Q: The target is an XRE family transcriptional regulator from Clostridium.

Target sequence: MHIIKFKIKELIDKYMLSQRKVAIECNIRPSTLKMYVDNSIQRINKEDLQNLYNFFHKLDDRIIVSDIVEFIEE

Starting nanobody: QVQLVESGGGVVQPGRSLRLSCAASGSIRILLEMGWYRQAPGKQRELVASIFVSRGIINYADSVKGRFTISRDNSKNTMYLQMNSLKPEDTAVYYCYADAIVRTPSGAPRAQDYWGQGTQVTVSS

Predicted structure:
């Protein structure tokens, strides 16, 4: 069975960012961003995903979708 | 490799105005946030105003709303703080602040904070 895994924590740590800064830059509520970071979010907002990708890709043009979110075997 | 230089501080009477400048120099890949903090004697450093560059979001401390205005000149890599209707409680050292993406020696990008040396603003009779 495949499940959705967000890798936002890894990206925040890799680039020495804070959740607060990423939330502001991506126009995501801090509590919602924490749910992406913890992989506890239950509904995925399309705009959140677009904003997260665009932000990290602007920082590092090697970023691809699987660096943000992927399906993994459970 | 990034330097911030403040200018424009001084001694003024209550009700008067000052304009602070902050010039950023050095190798900045992406500028995330710029702003002003202040620290009065015996107090903690506090945010005065900031700009989140890519989104153009501006924040002000409640104590300065309506009196202070933050702005940027992208062509000069310079940020300004216009301080109107100054009060004695605005007396502090004002620090320019920036958070930017820079490259490490290995070429990897990372976020880093930068601070200026501070400029004194004194509001007194």
């Amino acid at each position: 069975m495949h499940i959705i895994k967000f890798k936002i924590k890894e990206l925040i740590d890799k680039y020495m960012l804070s959740q607060r800064k990423v939330a502001i830059e991506c126009n995501i509520r801090p509590s919602t961003l924490k749910m992406y970071v913890d992989n506890s979010i239950q509904r995925i907002n399309k705009e959140d995903l677009q904003n997260l990708y665009n932000f990290f890709h602007k920082l590092d043009d090697r970023i691809i979708v699987s660096d943000i979110v992927e399906f993994i075997e459970e | 490799q990034v330097q911030l230089v403040e200018s424009g501080g001084g001694v003024v009477q209550p009700g008067r105005s000052l304009r602070l400048s902050c010039a950023a120099s050095g190798s900045i890949r992406i500028l995330l946030e710029m702003g002003w903090y202040r620290q009065a004697p015996g107090k903690q450093r506090e945010l005065v105003a900031s700009i989140f560059v890519s989104r153009g979001i501006i924040n002000y401390a409640d104590s300065v709303k309506g009196r202070f205005t933050i702005s940027r000149d992208n062509s000069k890599n310079t940020m300004y703080l216009q301080m109107n209707s100054l009060k004695p409680e605005d007396t502090a050292v004002y620090y320019c602040y920036a958070d930017a993406i820079v490259r490490t020696p290995s070429g990897a990008p990372r976020a880093q904070d930068y601070w200026g040396q501070g400029t004194q603003v004194t509001v007194s009779s």

A: All structures and outcomes here are computed predictions about the interface, and none has been tested experimentally.

Q: With each chain numbered sequentially, the first trial is P109K/A111S. In the binder's CDR3, Pro109 rests on target Tyr15 and Asp60, while Ala111 touches target Leu17 and shares a backbone hydrogen bond with Tyr15. What happens?

A: The modelled interface deteriorates, and the starting design remains the parent. No reliable binding arrangement emerges, so there are no new contacts to interpret, and neither change can be singled out.

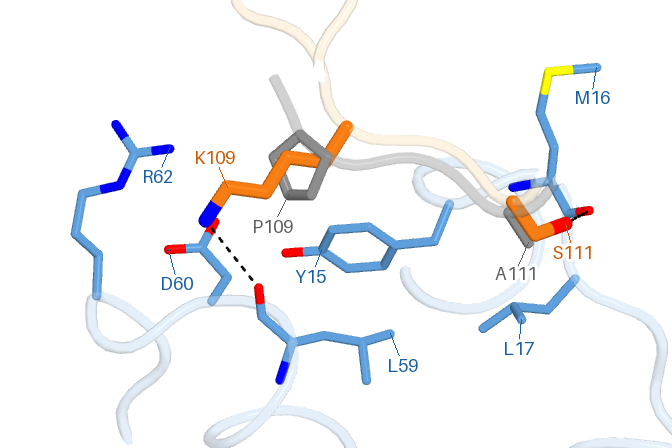
P109K/A111S near target Tyr15, Leu17 and Asp60, with old side chains gray, new ones orange and target residues blue. In every panel, a dashed line is a polar contact in that particular model; the text goes by what most predictions agree on, which may be fewer bonds.

Q: What about E33Y? The binder's Glu33, in CDR1, forms a salt bridge with target Lys21.

A: The calculation disfavors it and cannot place the binder with confidence. Tyrosine is bulky and neutral, so it probably complements the lysine's positive charge less well.

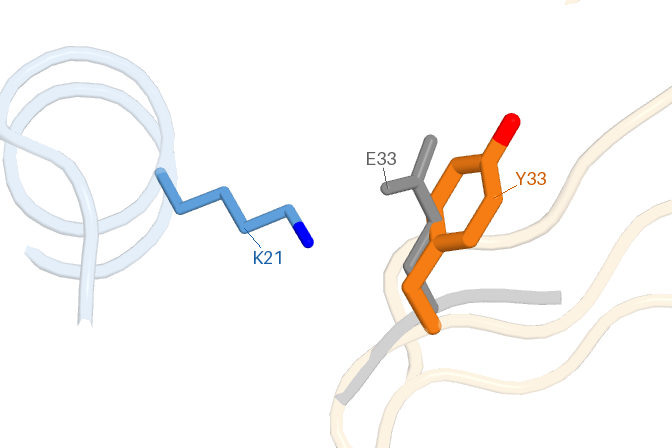
E33Y beside target Lys21.

Q: Binder Arg29, also in CDR1, hydrogen-bonds to the backbone of target Lys58 and Leu59. How does R29T fare?

A: Predicted binding is essentially unchanged, and the parent stays. Threonine makes no lasting contact with the target, which suggests that the arginine's bonds contribute little.

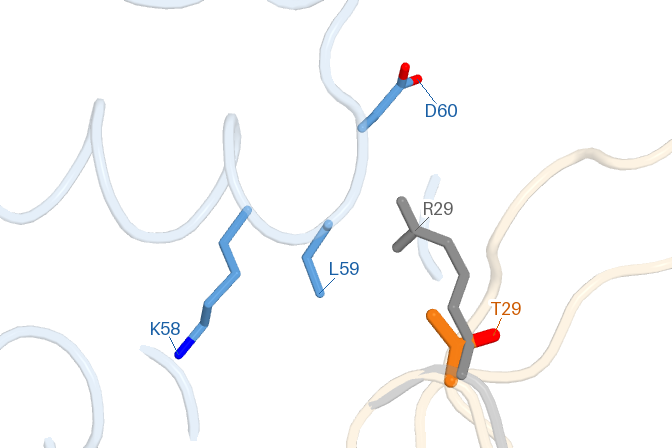
R29T near target Lys58, Leu59 and Asp60.

Q: R55E/P109G replaces the binder's proline on target Tyr15 and Asp60, along with CDR2's Arg55, which lies against target Glu25 and hydrogen-bonds to Asn27 and the Ile24 backbone. What is the result?

A: The pair is predicted to diminish binding, and the binder's placement becomes uncertain. A glutamate may repel target Glu25, and glycine may loosen CDR3, but the effects cannot be separated.

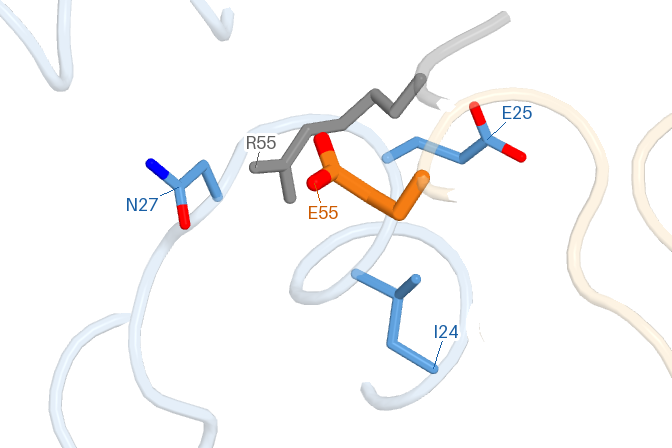
R55E beside target Ile24, Glu25 and Asn27.

Q: Leu32 in CDR1 only grazes target Leu17, Glu25 and Phe55. What does L32Y do?

A: The modelled interface deteriorates sharply, leaving no dependable pose. Light as the leucine's contacts are, it may occupy a space that cannot accommodate a larger ring with a polar tip.

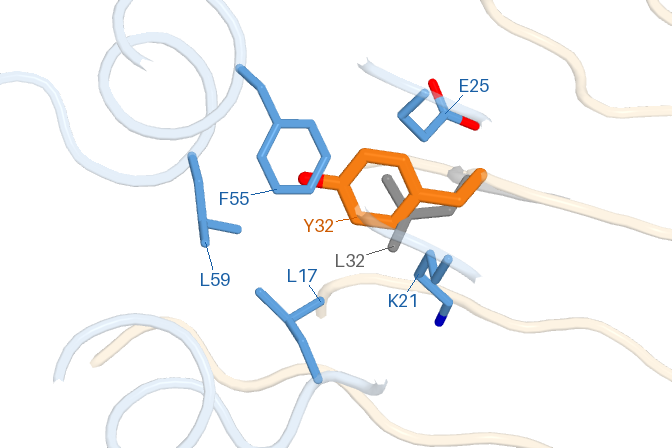
L32Y among target Leu17, Lys21, Glu25 and Phe55.

Q: And I57Y, where CDR2's Ile57 just brushes target Ile24?

A: The calculation has no real preference, so the parent is retained. Tyrosine does settle against target Ile24, but that extra contact apparently adds little.

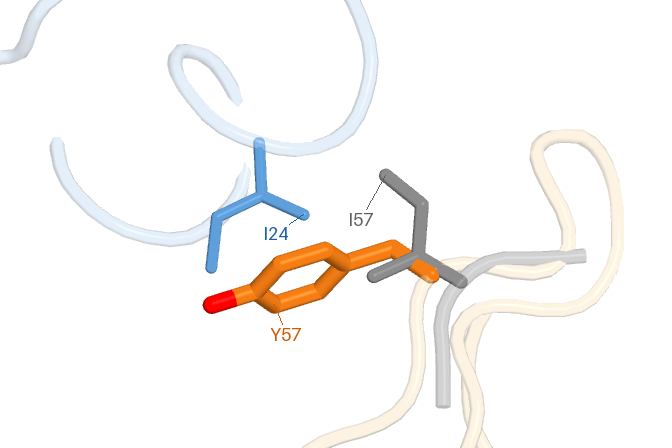
I57Y beside target Ile24.

Q: In L31I/P109R, CDR1's Leu31 has no stable target contact, while binder Pro109 sits on target Tyr15 and Asp60. How does that turn out?

A: It is disfavored by the calculation. Binder Ile31 still finds no partner. Arg109 keeps the proline's contacts, forms salt bridges with target Asp60 and Asp61, and hydrogen-bonds to the target's Leu59 backbone, a bond that binder Arg29 loses. It also approaches target Arg62, so repulsion may offset the gains, though L31I could contribute too.

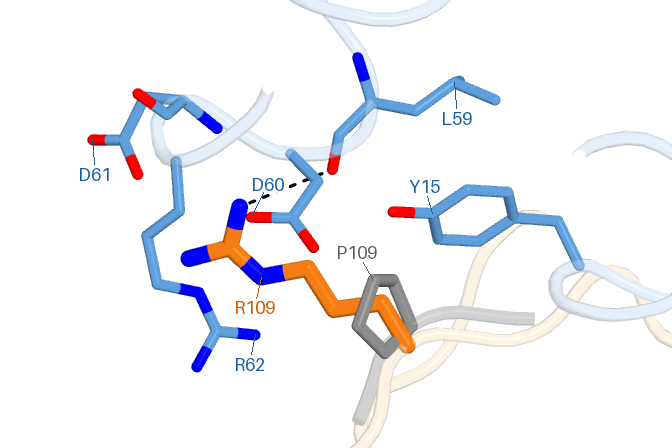
P109R among target Tyr15, Leu59, Asp60, Asp61 and Arg62.

Q: L32S puts a small polar residue where the binder's leucine skims target Leu17, Glu25 and Phe55. What follows?

A: It is predicted to diminish binding greatly, and no trustworthy pose results. With both serine and tyrosine faring badly, this position seems to need a hydrophobic side chain of about leucine's size.

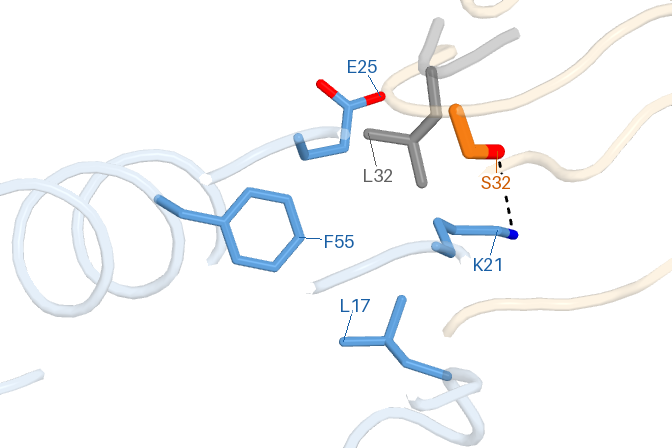
L32S among target Leu17, Lys21, Glu25 and Phe55.

Q: CDR1's Ile30 leans on target Lys58 and Leu59. What comes of I30M?

A: The modelled interface improves, and this becomes the parent. Met30 keeps those contacts and also reaches target Phe55, while binder Pro109 now touches target Leu59. The longer, unbranched side chain probably fits this hydrophobic patch more fully.

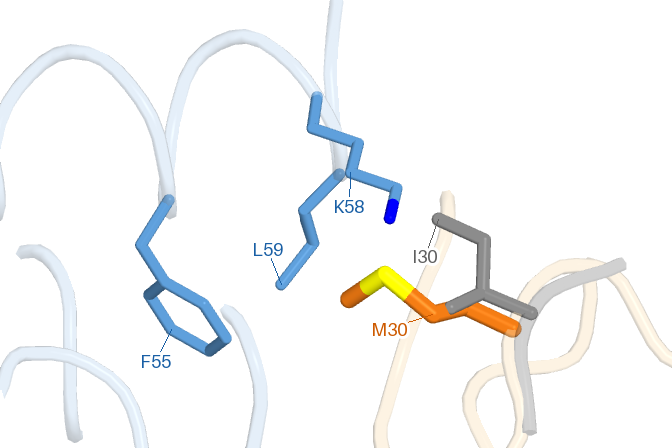
I30M beside target Phe55, Lys58 and Leu59.

Q: Binder Pro109 now meets target Tyr15, Leu59 and Asp60. How about P109L?

A: It is predicted to boost binding and joins I30M in the parent. Leucine touches the same residues, so the contacts alone do not explain the gain. It may cover the nonpolar surfaces of target Tyr15 and Leu59 more snugly.

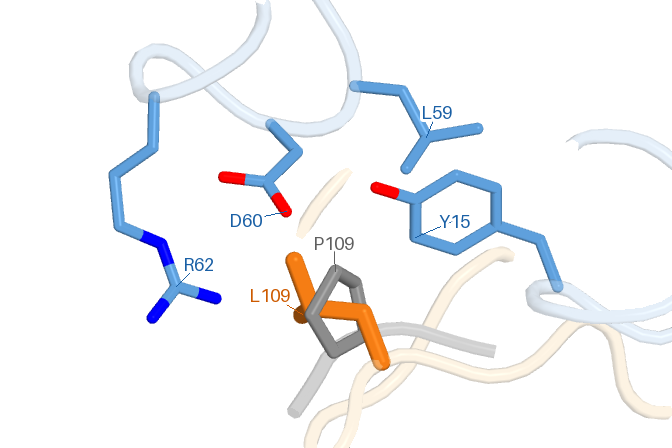
P109L near target Tyr15, Leu59 and Asp60.

Q: Ser54 in CDR2 hydrogen-bonds to target Glu25, and Ile101 in CDR3 touches target Leu59. What does S54L/I101L give?

A: The calculation disfavors it. Binder Leu54 lies against target Glu25, Phe55 and Lys58 and bonds to Glu25 through its backbone, while Leu101 stays on target Leu59. Despite further gains at target Glu25 and Lys21, binder Met30 loses target Phe55 and binder Leu109 loses target Leu59. That disturbed hydrophobic packing may be the cost, whichever change causes it.

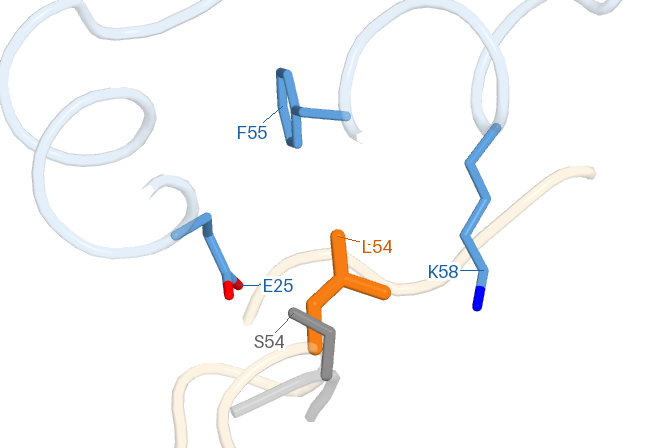
S54L beside target Glu25, Phe55 and Lys58.

Q: M30E/I101V alters the binder's methionine on target Phe55, Lys58 and Leu59, and its isoleucine on Leu59. How does it compare?

A: The modelled interface deteriorates. Binder Glu30 gains a salt bridge with target Lys58 but no longer reaches Phe55. Target Leu59 stays in contact with binder Glu30 and Val101 but parts from Leu109. The charge pair seemingly cannot make up for the reduced hydrophobic cover.

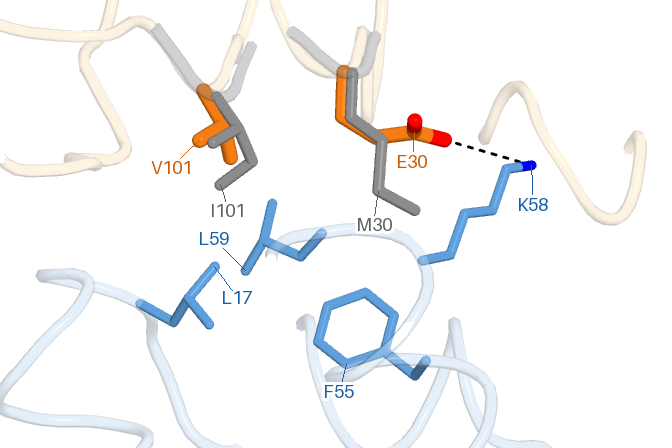
M30E/I101V near target Leu17, Phe55, Lys58 and Leu59.

Q: M30F/S54D changes that same methionine and the binder serine bonded to target Glu25. What is the prediction?

A: Together they are predicted to diminish binding. Binder Phe30 touches only target Lys58, giving up Phe55 and Leu59. Binder Asp54 forms a salt bridge with target Lys58 but sits near the negative Glu25. Poor ring fit, charge repulsion or both could be responsible.

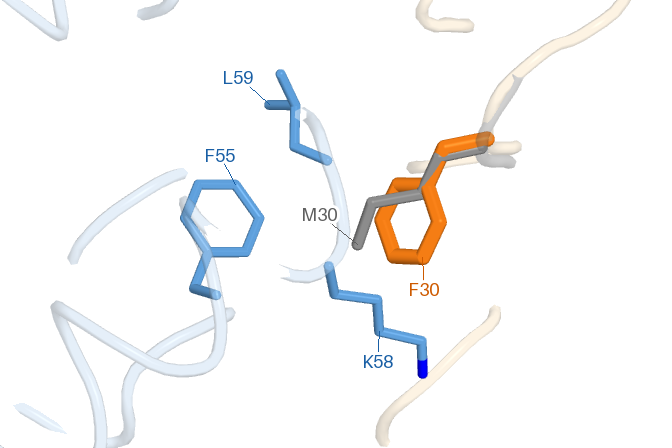
M30F beside target Phe55, Lys58 and Leu59.

Q: Binder Ala111 touches target Leu17 and bonds backbone to backbone with Tyr15. What happens with A111V?

A: It is strongly disfavored by the calculation. Valine preserves those interactions and adds contact with target Met16, so the contacts do not account for the drop. Perhaps a branched side chain causes strain where the backbones come so close.

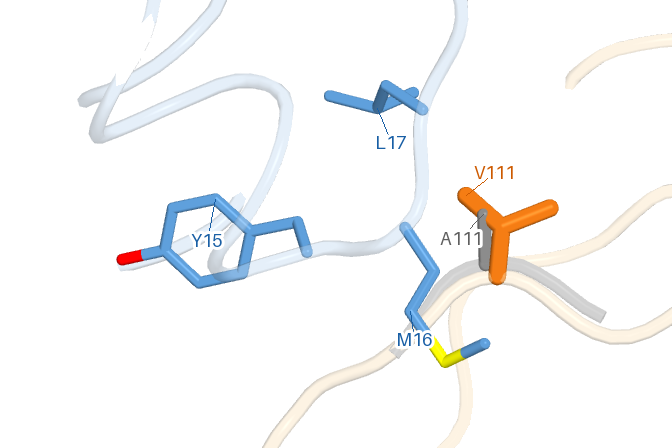
A111V beside target Tyr15, Met16 and Leu17.

Q: In CDR2, Phe52 rests on target Lys21 and Ile24, and Ser54 bonds to target Glu25. What about F52W/S54N?

A: The calculation favors the pair, and both changes enter the parent. Binder Trp52 extends its contact to target Glu25, and Asn54 hydrogen-bonds to target Glu25 and Lys58. Target Lys21 trades its salt bridge with binder Glu33 for one with Asp113. A broader ring and an amide that both donates and accepts hydrogen bonds could each help, but neither is tested alone.

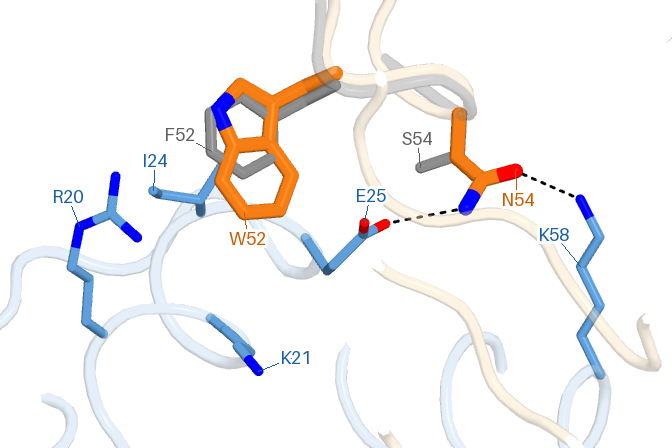
F52W/S54N near target Lys21, Ile24, Glu25 and Lys58.

Q: Binder Arg29 bonds to the backbone of target Lys58 and Leu59, and CDR3's Asp99 forms a salt bridge with target Lys21. How does R29L/D99M fare?

A: The modelled interface deteriorates markedly. Binder Leu29 has no persistent contact, and Met99 touches target Lys21 without pairing its charge. That lysine switches back from binder Asp113 to Glu33, and binder Leu32 and Leu109 lose target Phe55 and Leu59, respectively. Since R29T makes little difference, losing the aspartate is the likelier cause, though this trial does not isolate it.

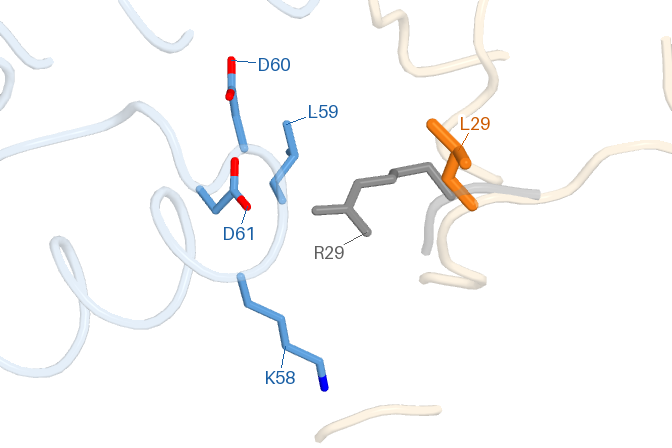
R29L near target Lys58, Leu59, Asp60 and Asp61.

Q: Which design comes out best overall?

A: The one carrying I30M/F52W/S54N/P109L, whose modelled interface is confidently predicted and greatly improved over the start.

Its sequence: QVQLVESGGGVVQPGRSLRLSCAASGSIRMLLEMGWYRQAPGKQRELVASIWVNRGIINYADSVKGRFTISRDNSKNTMYLQMNSLKPEDTAVYYCYADAIVRTPSGALRAQDYWGQGTQVTVSS

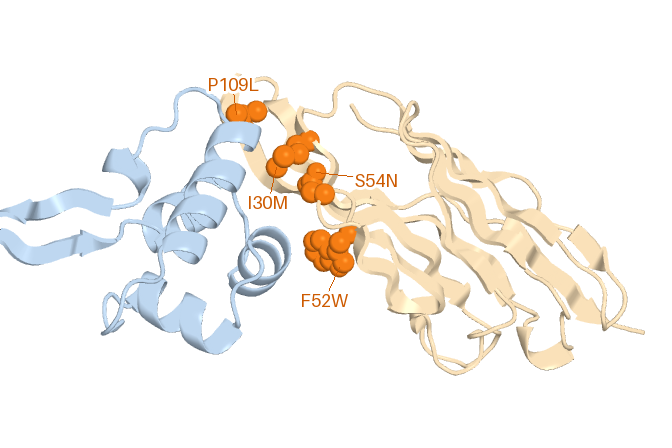
The whole final complex, with the target pale blue, the binder pale orange and side chains that differ from the start as orange spheres.

Q: What does this target want from a binder?

A: The predictions favor well-fitted hydrophobic cover over target Phe55, Leu59 and Tyr15, supplied by binder Met30, Leu32, Ile101 and Leu109. They also favor acidic partners for target Lys21, here binder Asp99 and Asp113. In CDR2, the preferred combination is a broad aromatic at 52 and a neutral amide at 54, between target Glu25 and Lys58, with binder Arg55 retained against the target's Ile24 backbone. Binder position 111 does best as a small alanine, its backbone bonded to target Tyr15.

On the binder, the calculations argue most clearly against tyrosine or serine at 32 and valine at 111, and also against tyrosine at 33. Paired changes suggest avoiding charges at 30, 54 and 109, charge reversal at 55 and loss of the acid at 99. Added contacts, even salt bridges, do not by themselves improve predicted binding, particularly when they bring like charges together or cost hydrophobic packing.